The target is a bacterial RNA 2',3'-cyclic phosphodiesterase.

Target sequence: MGIRSFLAFELPPEIREQIRAVSKELQKSNLPVRWVKVENIHLTIIFLGSVDEDTVDDIKEKVNLVVKRSPAFKIRLNAVGVFPHWRRPRVIWIGLNGDIDRLSNLRDELQKELKSLGFMPEKRPFRPHLTLGRFKGPLDRDEDMKWILDRYHGINSDLYYLNELILYKSDLKPGGPVYTKMATWPLRKENLGAAP

Starting minibinder: MKIIDAFREFLRKLLDEDGHLSYYMELDKLFEPVADAYSKGRKEEAERLMEEKREKLKEALKKFIEESNDPELKKEAKRILEELEKEQ

In silico complex, binder last:
Amino acid sequence: MGIRSFLAFELPPEIREQIRAVSKELQKSNLPVRWVKVENIHLTIIFLGSVDEDTVDDIKEKVNLVVKRSPAFKIRLNAVGVFPHWRRPRVIWIGLNGDIDRLSNLRDELQKELKSLGFMPEKRPFRPHLTLGRFKGPLDRDEDMKWILDRYHGINSDLYYLNELILYKSDLKPGGPVYTKMATWPLRKENLGAAP
Amino acid sequence: MKIIDAFREFLRKLLDEDGHLSYYMELDKLFEPVADAYSKGRKEEAERLMEEKREKLKEALKKFIEESNDPELKKEAKRILEELEKEQ
């Protein structure tokens, strides 16, 4: 029996509140978007797909080997964007700056360890982003999207820590997906303001 | 046509999962001219573009089927691939 699973970072409350403010402002634009609940916004690292229940402990072991060597990741919000293109947007998201190269390396190391369990490594570039919503259909006027993106091409954001990697179970329910944490790996923050 | 609608729905389902974004971006790059012509009512142009892109779309679907660990979407990709091969 397969469990739909993925690895992602949970967002700390402070960055979640900033995302909430941006999402709320974007919603005033009356875009035809199915908005993601802020509590469900996360940074996906690896989609594992359908996972046998008997494999979950093996996944936890492999992930632990990788992340016990990793300190937390410093990131900041960057800009609002869309995929695949502003003329035909399908996903609206917030981009990230900061320890992006380190995040890409983490994904690669996780994929290397998980390969022995049958999970194919993704060869395409890592595209870190926080999905805010998905468009229900095409826009009538693509100029509205360009204007919005120009307005939000820079977000003034502090640095935040991504310090909780989660193995999520995803269940589709009538109100949308429901995520359940199957495992949590807290990552150590740097010793900023803390003495050994 | 029916195959164009099936592709549009497949791409929409890929997009619903962040983990499929890279496959979505690759397939969408190939398919967007077809979808655009189709949405504008230019059915003959959409069919011509579909024929032009057919082999690359088949190869991208085969890659998804080989690599993905998503049984539901693999089943749908296989159905679309079979339809593309049948129309040759």

All structures and binding outcomes here are computed predictions, not measurements.

## Design 1: Glu17Ser and Asp28Glu

In the starting binder, our first template, Glu17 forms a salt bridge with target Arg4 and rests against Phe47. Binder Asp28 touches target Pro84 and pairs with Arg88. Predicted affinity after these swaps is severely compromised.

Glu28 keeps both partners, but Ser17 only grazes the target, so shortening and neutralizing position 17 is the likelier cause.

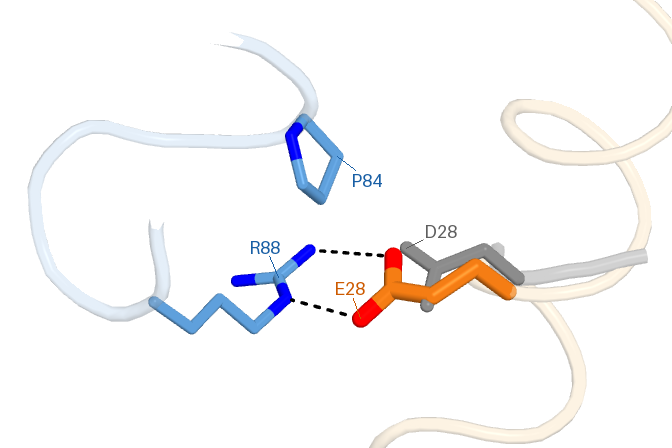
Asp28Glu beside target Pro84 and Arg88, with the old side chain gray, the new one orange and target residues blue. These views use one predicted model apiece and draw its polar contacts as dashes; the text goes by what most predictions agree on, which may be fewer bonds.

## Design 2: Asp16Glu and Met25Leu

Binder Asp16 makes a backbone hydrogen bond to target Arg134, while Met25 lies against target Phe83, Pro84 and Arg127. In terms of predicted binding, this design is an improvement over the template.

Glu16 keeps the backbone bond and adds salt bridges to target Arg34 and Arg134. Leu25 retains the old contacts except Phe83. Glutamate's longer reach may explain the gain, though neither swap is tested alone. Both enter the template.

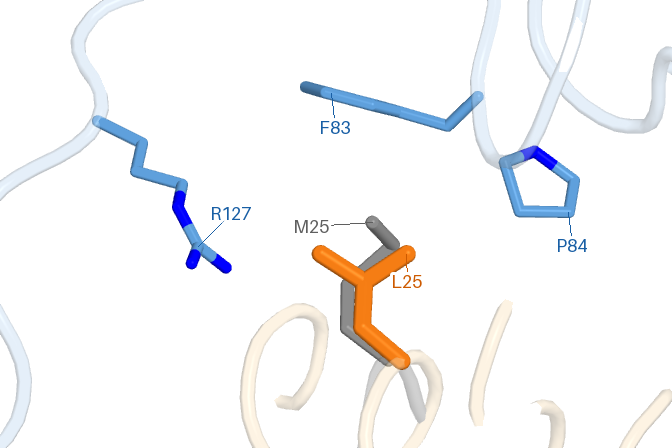
Met25Leu beside target Phe83, Pro84 and Arg127.

## Design 3: Glu16Leu and Asn69Asp

Binder Glu16 pairs with target Arg34 and Arg134. Asn69 touches target Leu48 and Phe119 and shares a backbone hydrogen bond with Ser50. Modelled binding is greatly impaired.

No reliable bound arrangement emerges, so contacts cannot explain the result, although leucine cannot form glutamate's salt bridges.

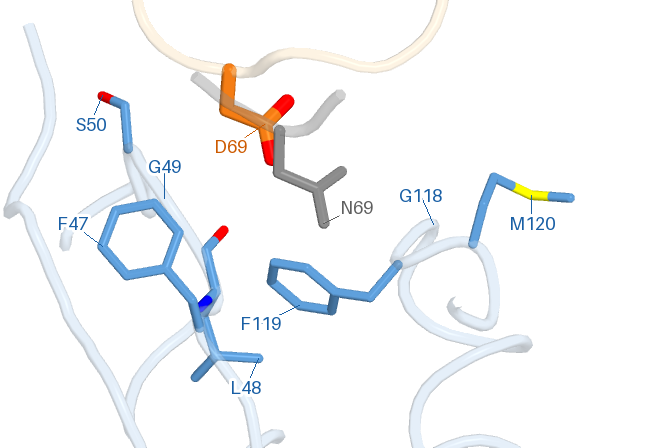
Asn69Asp near target Leu48, Ser50 and Phe119.

## Design 4: Ser22Ala and Tyr24Arg

Binder Ser22 touches target Arg124, and Tyr24 rests on target Pro84. The computed effect on binding is strongly unfavorable.

Ala22 keeps its contact, but Arg24 sits close to target Arg90. Repulsion between these positive charges is a plausible cause.

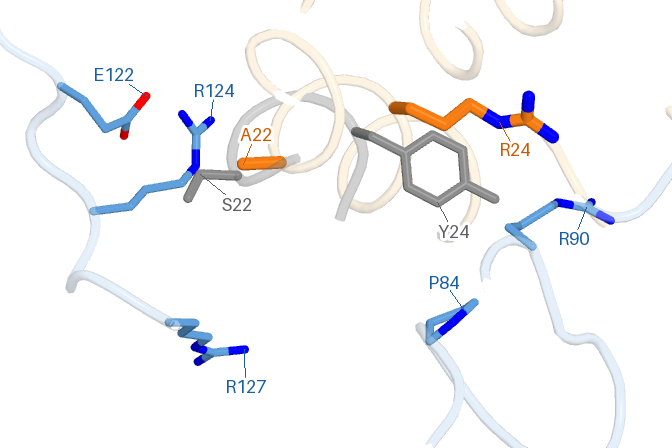
Ser22Ala and Tyr24Arg near target Pro84, Arg90 and Arg124.

## Design 5: Gly19Glu and Ser22Glu

Binder Gly19 just brushes target Phe47, and Ser22 meets target Arg124. Per the model, binding moves sharply downward.

Glu19 pairs with target Arg4, and Glu22 with target Arg127. However, Glu19 also settles on target Phe47, which binder Glu17 and His20 no longer touch. New salt bridges may not repay the disturbance of existing contacts.

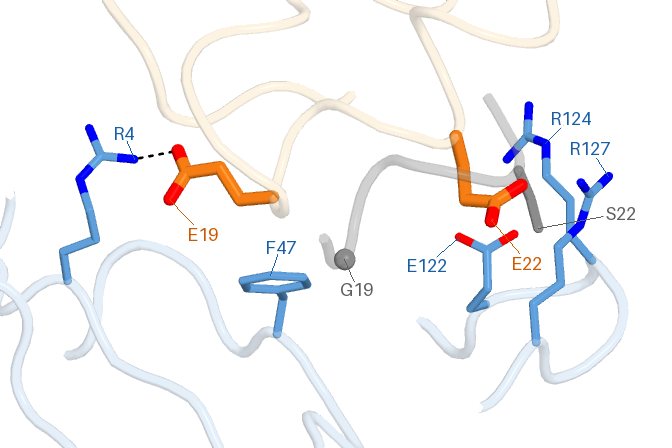
Gly19Glu and Ser22Glu near target Arg4, Phe47 and Arg127.

## Design 6: Glu17Phe and Glu32Asp

Binder Glu17 engages target Arg4 and Phe47, while Glu32 pairs with target Arg88. Against the template, this variant loses on predicted affinity.

Asp32 pairs with both target Arg88 and Arg90. Phe17 leans on target Arg4 but loses the salt bridge and the Phe47 contact, which probably outweighs that gain.

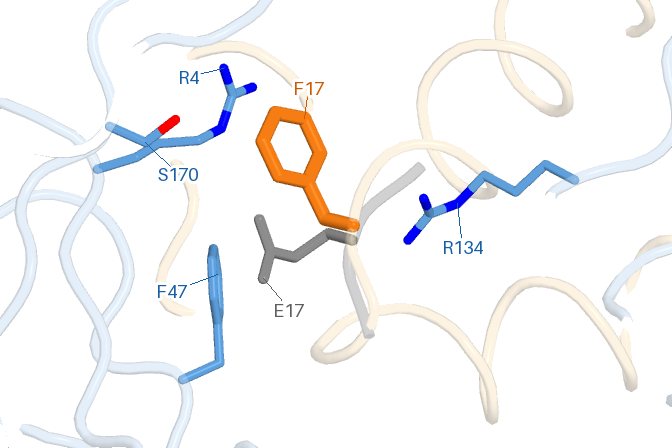
Glu17Phe beside target Arg4 and Phe47.

## Design 7: Glu32Asp and Asn69Trp

Binder Glu32 pairs with target Arg88, and Asn69 sits against target Leu48, Ser50 and Phe119. Expected affinity is heavily compromised.

Asp32 keeps its salt bridge. Trp69 shifts to target Arg4 and Gly49 and loses the backbone bond to Ser50, suggesting that a bulky ring fits this loop poorly.

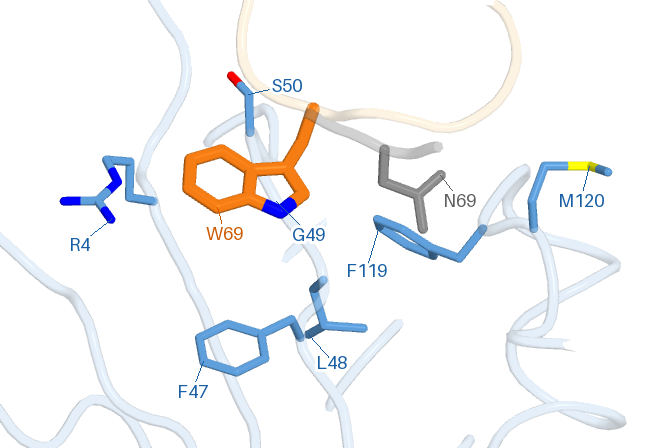
Asn69Trp near target Arg4, Gly49 and Ser50.

## Design 8: Glu17Asp and Asp18Ala

Binder Glu17 contacts target Arg4 and Phe47. Asp18 hydrogen-bonds to target Thr131 and pairs with Arg134. For predicted binding, this is a large step backward.

The binder cannot be placed with confidence, so only chemistry offers clues. Alanine cannot make either polar contact, and the shorter acid at 17 may struggle to reach its partner.

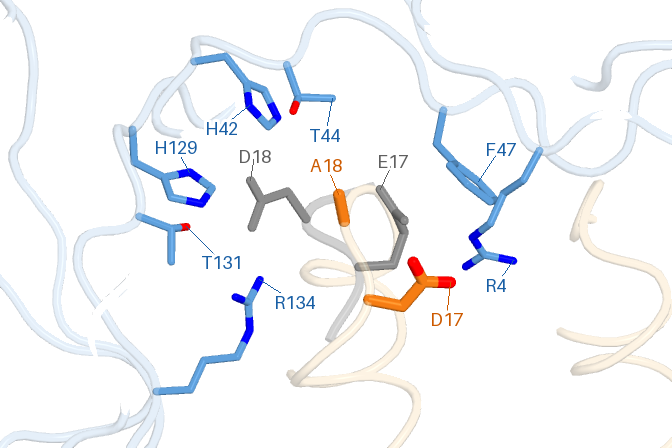
Glu17Asp and Asp18Ala laid onto the template's pose, near target Arg4, Thr131 and Arg134.

## Design 9: Glu16Trp and Glu17Phe

Between them, these binder glutamates pair with target Arg34, Arg134 and Arg4. Binding is predicted to be badly impaired.

Trp16 lies against target Arg34, Gly176 and Pro177, and Phe17 against target Arg4, Phe47 and Leu172. Broader aromatic packing seems a poor substitute for complementary charge here.

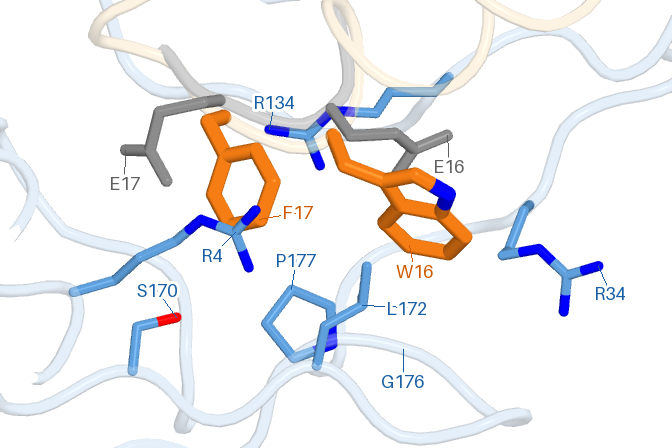
Glu16Trp and Glu17Phe near target Arg4, Arg34, Leu172 and Pro177.

## Design 10: Leu21Trp and Ser22Glu

Binder Leu21 nestles against target Phe83 and Arg127, and Ser22 against target Arg124. The modelled effect on binding is very unfavorable.

Trp21 reaches target Phe83, Val91, Trp93 and His129, and Glu22 pairs with target Arg127. Meanwhile, binder Leu15 leaves target Val91, and binder Glu26 loses its bridge to Arg124. The ring may displace its neighbors, but Ser22Glu, shared with design 5, is also suspect.

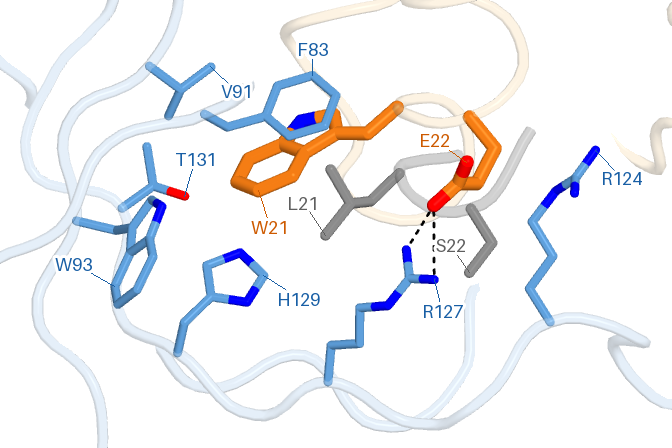
Leu21Trp and Ser22Glu near target Phe83, Trp93, Arg127 and His129.

## Design 11: Leu25Arg and Glu32Leu

Binder Leu25 touches target Pro84 and Arg127, and Glu32 pairs with target Arg88. Computed binding falls far below the template's.

Arg25 contacts target Phe83 but brings positive charge near Arg127. Leu32 still touches its partner, without a salt bridge. Both swaps probably worsen the charge match.

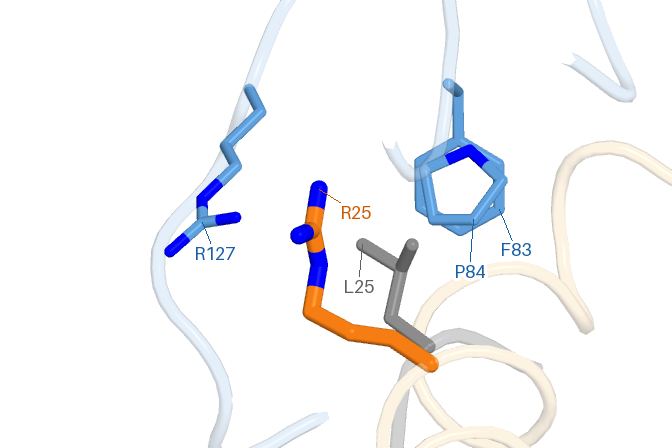
Leu25Arg beside target Phe83, Pro84 and Arg127.

## Design 12: Leu15His and His20Asn

Binder Leu15 rests on target Arg90 and Val91, with a backbone bond to Arg134. His20 lies against target Phe47. This variant loses heavily on predicted affinity.

His15 gains a hydrogen bond to the backbone of target Arg90 but leaves Val91, and Asn20 finds no lasting partner. Lost nonpolar packing may be responsible.

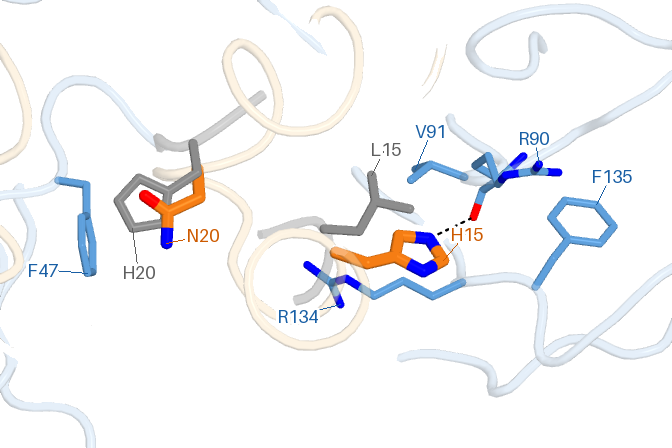
Leu15His and His20Asn near target Phe47, Arg90 and Val91.

## Design 13: Asp28Ser and Asp70Thr

Binder Asp28 pairs with target Arg88, while Asp70 pairs with target Arg4 and touches Phe47. Modelled affinity is severely compromised.

Ser28 disengages, Thr70 only skims the target, and binder Glu32 also loses its bridge to Arg88. Small neutral side chains apparently cannot replace both acids.

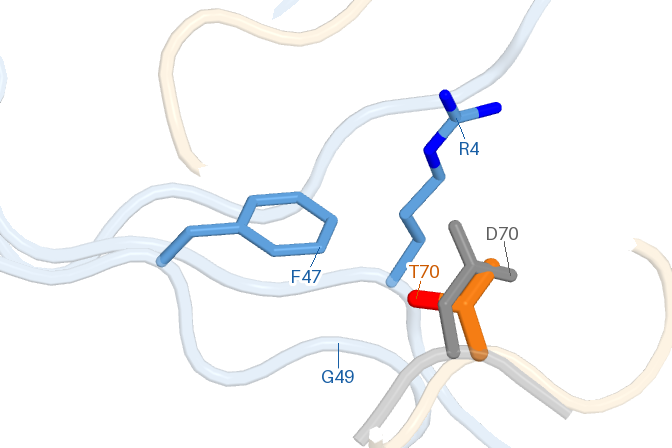
Asp70Thr beside target Arg4, Phe47 and Gly49.

## Design 14: Glu26Arg and Asp70Thr

Binder Glu26 pairs with target Arg124, and Asp70 with target Arg4. In predicted binding, this is a major step back from the template.

Arg26 holds no stable contact, and Thr70 again makes only glancing ones. The lost salt bridges are the likely cause, though Asp70Thr could account for much of both this result and the previous one.

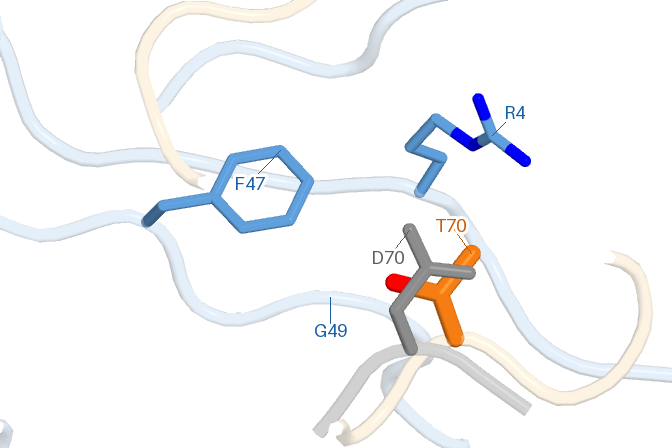
Asp70Thr near target Arg4, Phe47 and Gly49.

## Design 15: Ser22Pro and Ser39Glu

Binder Ser22 touches target Arg124, while Ser39 has no regular partner on the target. Predicted binding is improved.

Pro22 contacts target Glu122 as well as Arg124, and Glu39 pairs with target Arg90. Binder Glu32 trades its Arg88 bridge for a hydrogen bond to target His85. Proline may steady the early part of the binder's second helix while the new acid extends the interface, but their contributions cannot be separated. Both swaps are kept.

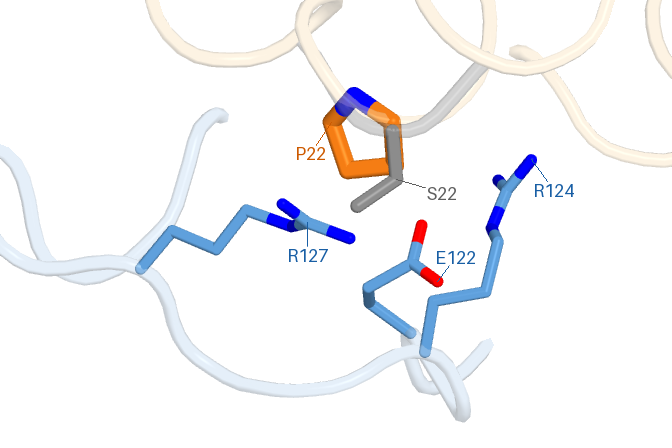
Ser22Pro beside target Glu122, Arg124 and Arg127.

## What the target wants

The best design is design 15, which carries Asp16Glu, Ser22Pro, Met25Leu and Ser39Glu and is predicted to bind far better than the start.

Final sequence: MKIIDAFREFLRKLLEEDGHLPYYLELDKLFEPVADAYEKGRKEEAERLMEEKREKLKEALKKFIEESNDPELKKEAKRILEELEKEQ

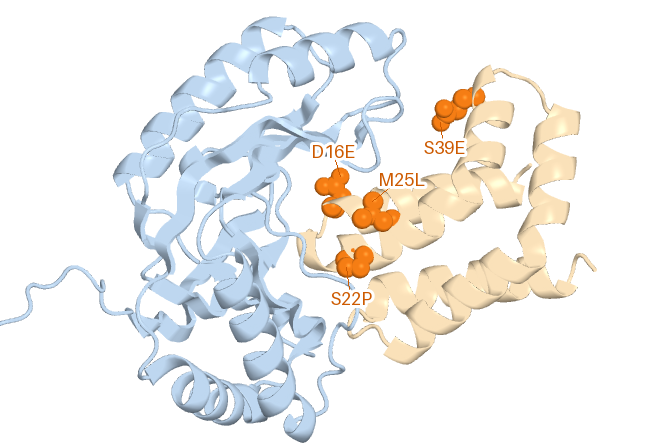
The final complex, with the target pale blue, the binder pale orange and side chains changed from the start as orange spheres.

Because swaps come in pairs, preferences at single positions are inferences. Above all, the predictions favor well-placed acids facing the target's arginines: binder Glu16 at Arg34, Glu17 and Asp70 at Arg4, Asp18 at Arg134, Glu26 at Arg124, Asp28 at Arg88, and Glu39 at Arg90.

Among these charges, they favor moderately sized packing residues on the binder: leucines at 15, 21 and 25, proline at 22, and histidine at 20 against target Phe47. Binder Asn69 suits the backbone of the target strand from Leu48 to Ser50.

The predictions disfavor arginine at binder positions 24 to 26, large rings at 16, 17, 21 and 69, and the removal of paired acids. Extra negative charge is not enough, as the designs with glutamate at 19 or 22 show. A new acid appears most useful where it reaches a target arginine without crowding the central contacts.